# Fitting an antibody to a DUF3368 domain

A protein surface that mixes charged and nonpolar side chains poses a chemical problem. A binder gains by covering the nonpolar groups, but any charge it buries along the way needs a partner to replace the lost water. Here the target was a DUF3368 domain-containing protein from Gammaproteobacteria, and the binder was an antibody Fv with a heavy and a light chain.

Target sequence: MKVFCNTTPFIALSIVNQLALLPTLFGKIYAVDAVAEECAHGGPVSVPALGTLEWVEIIKSEPCESLILLELDKGEKHTLDMAHRMSADQVIIDEKLERDLGEYLGLNITGTLGILLKAK

Starting Fv: VH: EVQLVESGGGLVQPGGSLRLSCAASGFTFSGNAMHWVRQAPGKGLEWVGAIWIAKGYTNYADSVKGRFTISADTSKNTAYLQMNSLRAEDTAVYYCARDQVPYGSDFFHYWGQGTLVTVSS VL: DIQMTQSPSSLSASVGDRVTITCRASQVVYNELAWYQQKPGKAPKLLIYAASKLQSGVPSRFSGSGSGTDFTLTISSLQPEDFATYYCQQALSKPWTFGQGTKVEIK

Modelled complex:
């Protein structure tokens, strides 16, 4: 099973001290290099360095030539592009435009709220 | 220590049925996938299918879809492979295998010893 | 399906030799590749996962390299216990597929 996670769900789950739900529900989580950078540089919120988490696989993005992803920021664009290229079973995304484009690409999308509900 | 023990192999006629068991110990059974991999005599390895135990999600190789069913009983820490409509090409040693807990992957860190299934008239 | 092609199908080598086995995927699999060792009558044993990560308990003479479509397993100094068949396996997409195997024989 391949599961990708974007920056916002990492931050949101860290804020509520529920980051451990990700490995509990999915095992290994894939994050693109841009997402790992955003988590490392994101303000005062304490997200663990993703490279220190044994259940996170950080992957290097490939150049993305997709025109339909052009409007997304770097982390969002590469998350969807790599999830599509790697035949991901699930993608964890909170941002509305990114979710809509993920569904257009045929990806299975869930958000932070969906994860919290599954844990119940 | 992690242990996987297959059982239920034997001789069966074409068109027959057989159920294999994979008894697991030494890890959180429901937290991971359990895979079945087979090896025909003198041949290479072929993935058969898997169950992601917590969700009950299953997936199968095309060669066995509709004939084989994978299930799990978490109270017994056991996965099952129900094989129906058996064919001569299903003759193989059947292994159960799984990834390294708790962090699931599609790499087979642990294997059982295998159980032989022979499909012959 | 992603096809995995190993080379060579068999080889003979002496103790102490450096041995290399290659695996080619029919499409890009990134780093989603494993190497297994199988001795006669035994189950496969994981050696290398994620293309280059050494499994716990595996001797350091084993190493994996490559990414994308071309991968190599290296045994830096062949030992008598390394007589076995070696398989690569891709883990990018279902169904997970194995190479046809490489039999390593000790001269």
């Amino acid at each position: 099973m391949k599961v990708f996670c974007n920056t916002t769900p990492f931050i949101a789950l860290s804020i509520v001290n529920q980051l451990a739900l990700l490995p509990t529900l999915f095992g290994k989580i894939y994050a693109v290099d841009a997402v790992a950078e955003e988590c490392a540089h994101g303000g005062p919120v304490s997200v663990p360095a993703l490279g220190t988490l044994e259940w996170v696989e950080i992957i290097k993005s490939e150049p993305c030539e997709s025109l339909i992803l052009l409007e997304l920021d770097k982390g969002e664009k590469h998350t969807l592009d790599m999830a599509h290229r790697m035949s991901a079973d699930q993608v964890i995304i909170d941002e509305k435009l990114e979710r809509d484009l993920g569904e257009y690409l045929g990806l299975n999308i869930t958000g932070t709220l969906g994860i919290l509900l599954k844990a119940k | 220590e992690v242990q996987l023990v297959e059982s239920g192999g034997g001789l069966v006629q074409p068109g027959g049925s057989l159920r294999l068991s994979c008894a697991a110990s030494g890890f959180t059974f429901s937290g991971n996938a359990m895979h079945w991999v087979r090896q025909a005599p003198g041949k290479g390895l072929e993935w058969v299918g898997a169950i992601w135990i917590a969700k009950g999600y299953t997936n199968y190789a095309d060669s066995v879809k509709g004939r084989f069913t994978i299930s799990a009983d978490t109270s017994k820490n056991t996965a099952y492979l129900q094989m129906n409509s058996l064919r001569a090409e299903d003759t193989a040693v059947y292994y159960c295998a799984r990834d390294q807990v708790p962090y699931g992957s599609d790499f087979f860190h642990y294997w059982g010893q295998g159980t032989l299934v022979t499909v012959s008239s | 399906d992603i096809q995995m092609t190993q080379s060579p199908s068999s080889l003979s080598a002496s103790v102490g030799d450096r041995v290399t086995i290659t695996c080619r995927a029919s499409q890009v699999v990134y780093n989603e590749l494993a190497w297994y060792q199988q001795k006669p009558g035994k189950a496969p044993k994981l050696l290398i996962y994620a293309a280059s990560k050494l499994q716990s308990g595996v001797p350091s003479r084993f190493s994996g390299s490559g990414s994308g479509t071309d991968f190599t397993l290296t045994i830096s100094s062949l030992q008598p216990e390394d007589f076995a068949t070696y398989y690569c396996q891709q883990a990018l997409s279902k169904p997970w597929t194995f190479g046809q195997g490489t039999k390593v024989e000790i001269k």

All structures and outcomes below were computed by a structure prediction model, and none was measured in the laboratory. Residues are numbered sequentially along each chain, not by an antibody numbering scheme. Each mutant carried one substitution and was compared with the running best, initially the starting Fv.

## The light chain's CDR3

The first mutant, light A91D, had reduced predicted binding. The model could not place the antibody reliably with either alanine or aspartate in this CDR-L3 position, so there were no contacts to explain the decline. The starting Fv remained the running best.

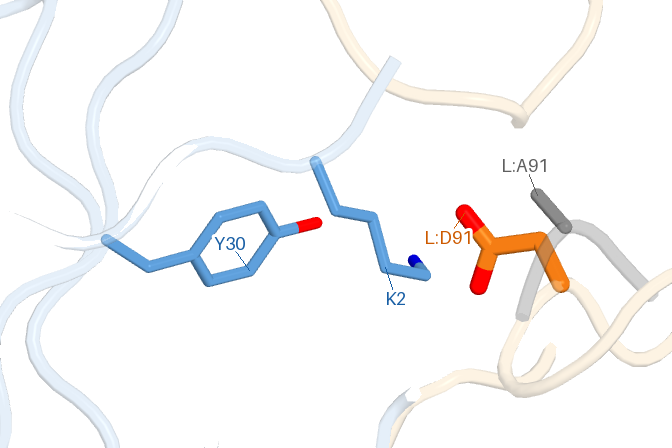
Light A91D with target K2 and Y30, showing the old side chain in gray, the new one in orange and target residues in blue. Throughout, dashed lines are the polar contacts of just the one model drawn; the description keeps to bonds found in a majority of the models.

For light W96Y, in the same loop, the predicted effect was positive. With tryptophan the complex had no dependable arrangement, whereas the tyrosine grazed target M1. So faint a contact hardly accounts for the gain, although the smaller ring may have let the surrounding loops settle against the target. This mutant became the running best.

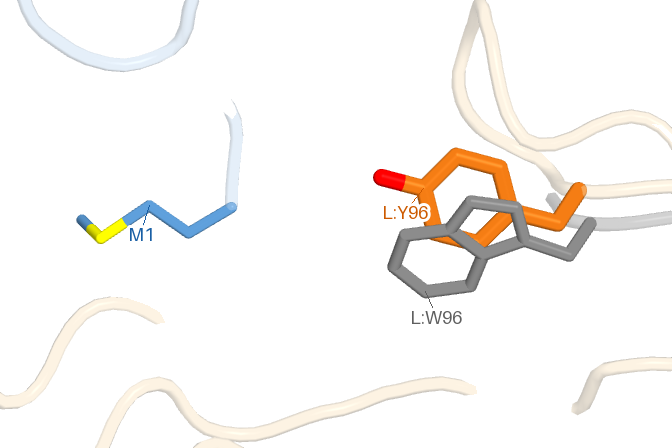
Light W96Y with target M1.

## The heavy chain's CDR2 and CDR3

Heavy K55W, in CDR-H2, was expected to be a much stronger binder. The lysine had rested against target M1 with its positive charge close to that of target K118. Tryptophan kept the M1 contact, extended over target L25, F26, Q90, T110, I115 and K118, and made a backbone hydrogen bond with K118. Nearby, heavy A54 came against target L25, while heavy Y57 gained packing on target M1 and a hydrogen bond to target D89. Light E32 lost its packing on target Y30.

The substitution probably helped in two ways, by removing a repulsion and by laying a broad ring on a largely nonpolar patch. It was carried forward alongside light W96Y.

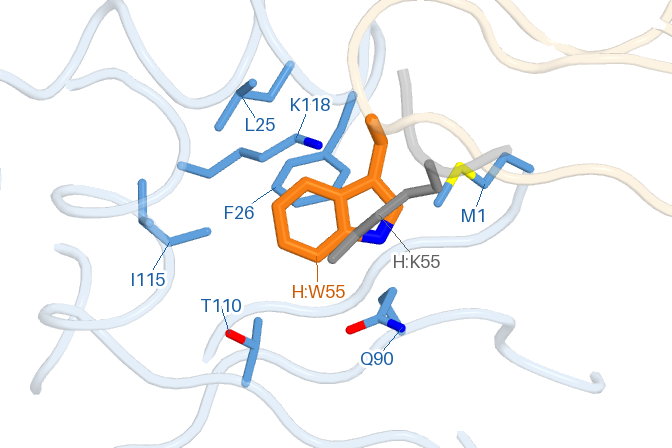
Heavy K55W with target M1, L25, F26, Q90, T110, I115 and K118.

With heavy Y103W, in CDR-H3, predicted binding was essentially unchanged. The tyrosine had packed against target E54 and W55, and the larger ring reached target K28 as well. Covering more of this partly charged surface apparently brought no net benefit, and the substitution was not kept.

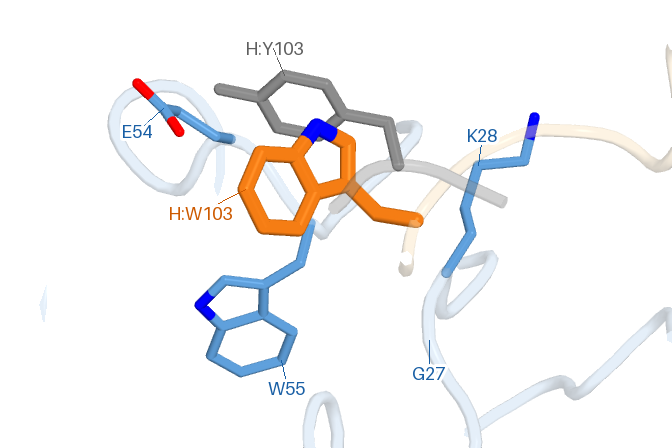
Heavy Y103W with target G27, K28, E54 and W55.

Next door, heavy G104E was predicted to be tolerated, with no clear gain. Glycine had only brushed target K28, whereas glutamate formed a salt bridge with it. Such a pair can be worth little, because both charges give up favorable interactions with water to form it. The running best kept its glycine.

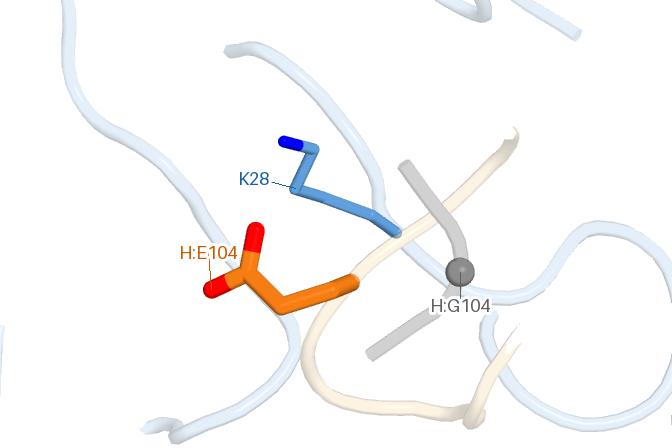
Heavy G104E with target K28.

## Acidic residues facing the target's N terminus

Light E32R, in CDR-L1, was predicted to be severely damaging. The glutamate had packed against target K2, formed a salt bridge with it and hydrogen-bonded to target Y30, though it also lay near the like charge of target E57. With arginine, the model no longer found a reliable binding arrangement. Reversing the charge presumably turned attraction to K2 into repulsion, which any benefit near E57 could not offset. Glutamate stayed.

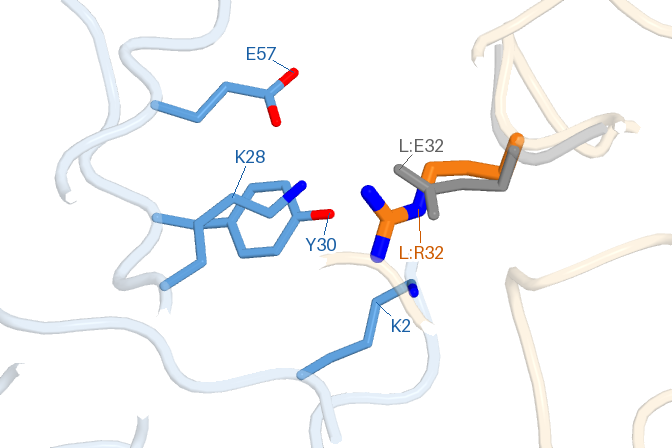
Light E32R, with the mutant overlaid on the earlier design's pose, beside target K2, K28, Y30 and E57.

Predicted binding also fell sharply for heavy D106S, in CDR-H3. The aspartate had made a hydrogen bond to the backbone of target M1, and with serine the placement of the whole antibody became uncertain. Serine can form hydrogen bonds too, but it is shorter and uncharged, so it may have been unable to hold the end of the target chain. It was discarded.

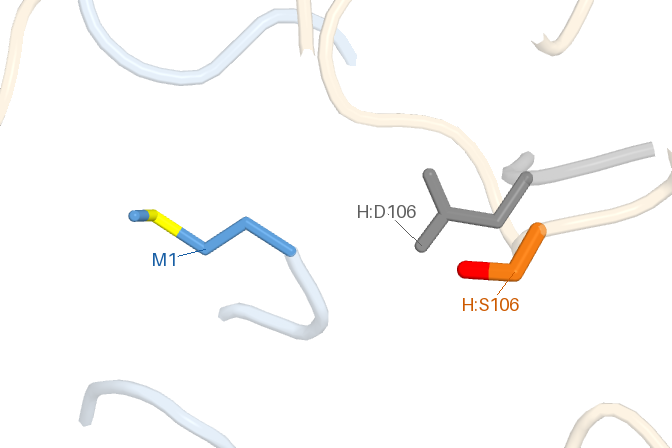
Heavy D106S with target M1.

## Aromatic residues of CDR-H2 and CDR-L1

The predicted effect of heavy W52M, in CDR-H2, was strongly negative. Like the tryptophan, methionine packed on target M1, and it also reached target D89. New contacts appeared elsewhere: heavy A54 made a backbone hydrogen bond with target K118, heavy Y57 packed on target N108, and heavy S105 hydrogen-bonded to target Y30. However, heavy A54 and W55 both lost target L25, and heavy W55 lost target M1. The rigid ring at heavy position 52 may have been holding its neighbors on the nonpolar patch, and it was retained.

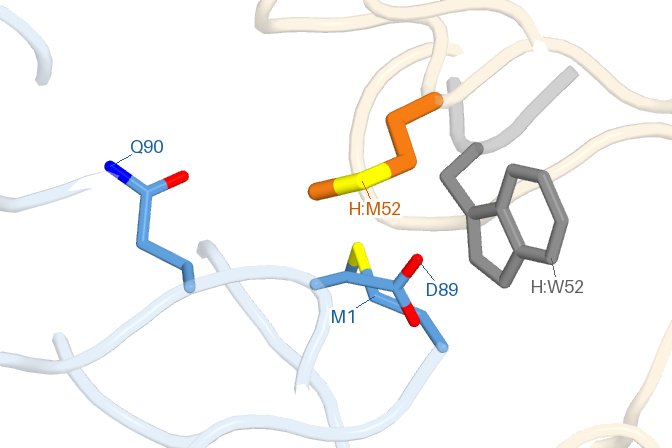
Heavy W52M with target M1, D89 and Q90.

Heavy Y57V, further along that loop, was expected to be a weaker binder. Tyrosine had packed on target M1 and D89 and hydrogen-bonded to D89, while the short valine made no lasting contact. Heavy A54 and W55 again lost target L25, and heavy W55 lost target Q90. The tyrosine thus seemed both to grip the target and to steady the loop, and the running best stood.

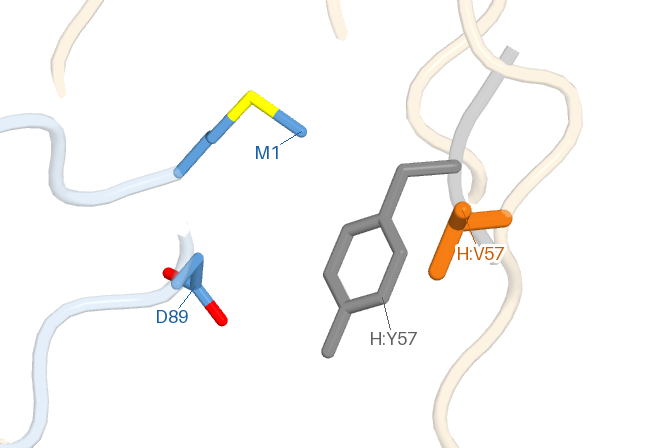
Heavy Y57V with target M1 and D89.

Light Y30I, in CDR-L1, greatly reduced predicted binding. The tyrosine had hydrogen-bonded to target E62 and lain against target E62, M82 and M86. Isoleucine held none of these consistently, and the antibody shifted on the target. Even the heavy chain was affected, as its A54 lost target L25 and its W55 lost target Q90 and T110. This suggests that light Y30 helped set the orientation of the whole Fv. The mutant was dropped.

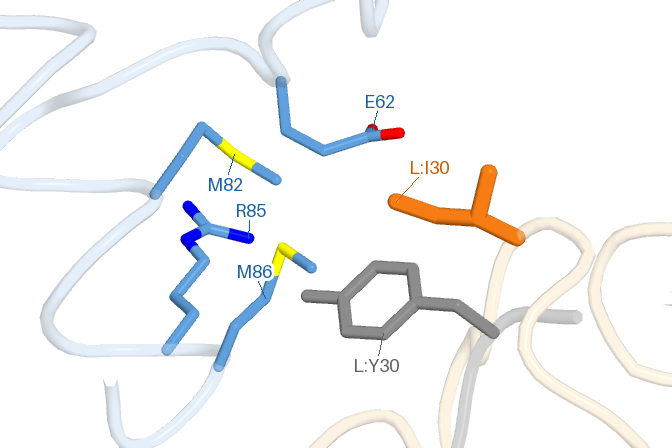
Light Y30I with target E62, M82, R85 and M86.

At the same position, light Y30W was predicted to be damaging, though less so. Tryptophan made only glancing contact with target E62, R85 and M86, and the hydrogen bond to E62 was gone. Since neither an aliphatic side chain nor a larger ring could stand in, the site probably depended on tyrosine's shape together with its hydroxyl group. Tyrosine remained.

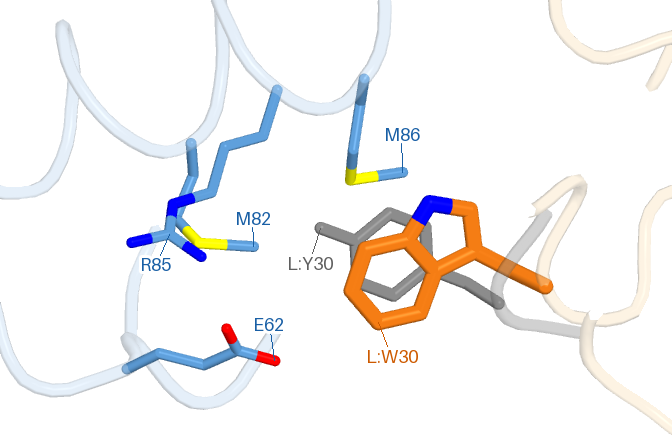
Light Y30W with target E62, M82, R85 and M86.

Back in CDR-H2, heavy W52E was expected to be a far weaker binder. Glutamate still packed on target M1, but both it and heavy D106 now sat near the negative charge of target D89. Heavy A54 lost target L25 and took over the backbone hydrogen bond to target K118 from heavy W55, while heavy Y57 lost target M1. Repulsion may have contributed, but neutral methionine had also fared badly, so loss of the ring was the likelier common cause. The running best was unchanged.

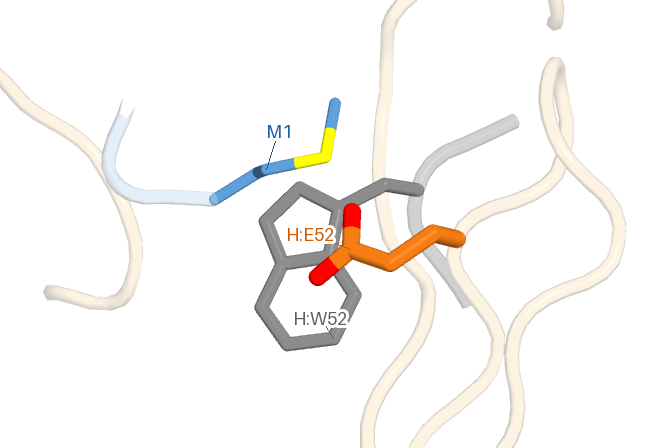
Heavy W52E with target M1.

## The two CDR3 loops

Heavy Y103Q was predicted to be advantageous. Where tyrosine had packed on target E54 and W55, glutamine only skimmed E54, and heavy S105 gained packing against target K28. Together with the neutral result for tryptophan, this suggested that a ring here contributed little. A flexible polar side chain may have let the loop sit better, although the contacts did not establish that. The substitution joined the running best.

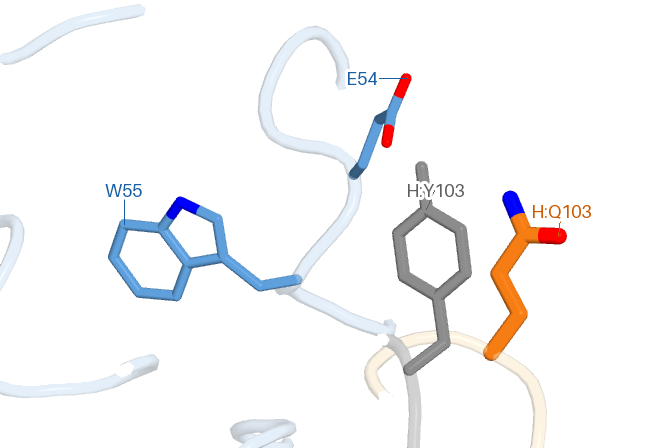
Heavy Y103Q with target E54 and W55.

For the adjacent substitution, heavy P102E, the predicted effect was negative. Proline had packed on target E54 and W55, whereas glutamate brought a like charge close to E54. Heavy V101 lost target G27, heavy S105 lost target K28, and the backbone-to-backbone hydrogen bond between heavy G31 and target T24 disappeared. Repulsion and the loss of proline's rigidity could each have unsettled the loop, and this mutant could not separate them. Proline was kept.

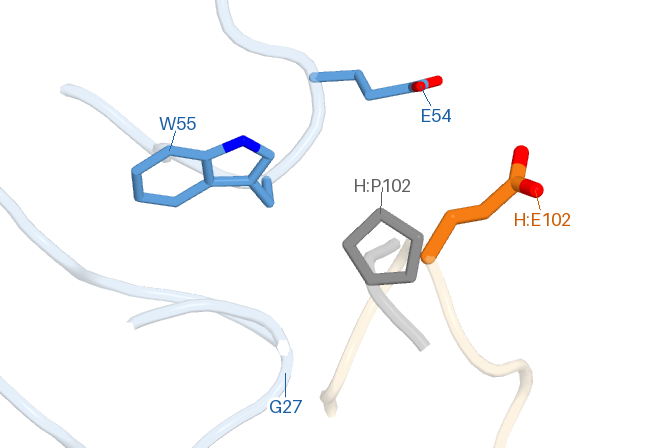
Heavy P102E with target G27, E54 and W55.

Light A91L reduced predicted binding. Its backbone hydrogen bond to target K2 survived, and heavy D106 gained a salt bridge with target K28. However, heavy P102 lost target E54 and W55, and heavy S105 lost K28. The bulkier leucine may have nudged CDR-H3 out of place. Aspartate had also been unfavorable here, consistent with a preference for a small side chain, and alanine stayed.

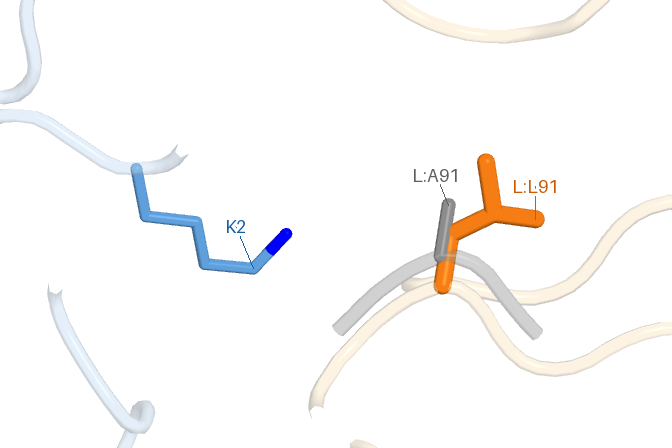
Light A91L with target K2.

## What the target wants from a binder

The best design combined light W96Y with heavy K55W/Y103Q. It was expected to be a much stronger binder than the starting Fv, and its interface was modelled with confidence.

Final Fv: VH: EVQLVESGGGLVQPGGSLRLSCAASGFTFSGNAMHWVRQAPGKGLEWVGAIWIAWGYTNYADSVKGRFTISADTSKNTAYLQMNSLRAEDTAVYYCARDQVPQGSDFFHYWGQGTLVTVSS VL: DIQMTQSPSSLSASVGDRVTITCRASQVVYNELAWYQQKPGKAPKLLIYAASKLQSGVPSRFSGSGSGTDFTLTISSLQPEDFATYYCQQALSKPYTFGQGTKVEIK

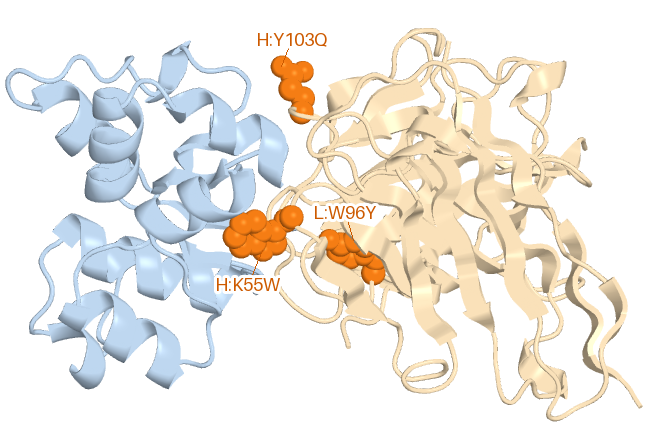
The whole final complex, with the target in pale blue, the binder in pale orange and the side chains that differ from the start as orange spheres.

The predictions favored an aromatic cluster in CDR-H2. Heavy W55 covered the patch around target L25, F26 and I115, heavy W52 lay on target M1, and heavy Y57 linked M1 with target D89. On the light chain, they favored tyrosine at position 30, with its ring against target M82 and M86 and its hydrogen bond to target E62. They also favored two acidic side chains at the target's N terminus: light E32 for K2 and heavy D106 for the M1 backbone.

Around these anchors, the preferred residues were proline at heavy 102, glutamine over an aromatic ring at heavy 103, alanine at light 91 and tyrosine over tryptophan at light 96. The predictions argued against positive charge facing target K2 or K118, added negative charge beside target E54 or D89, and replacing the anchoring rings. Extra contacts alone were a poor guide, since neither more packing nor a new salt bridge at target K28 was enough by itself to improve predicted binding.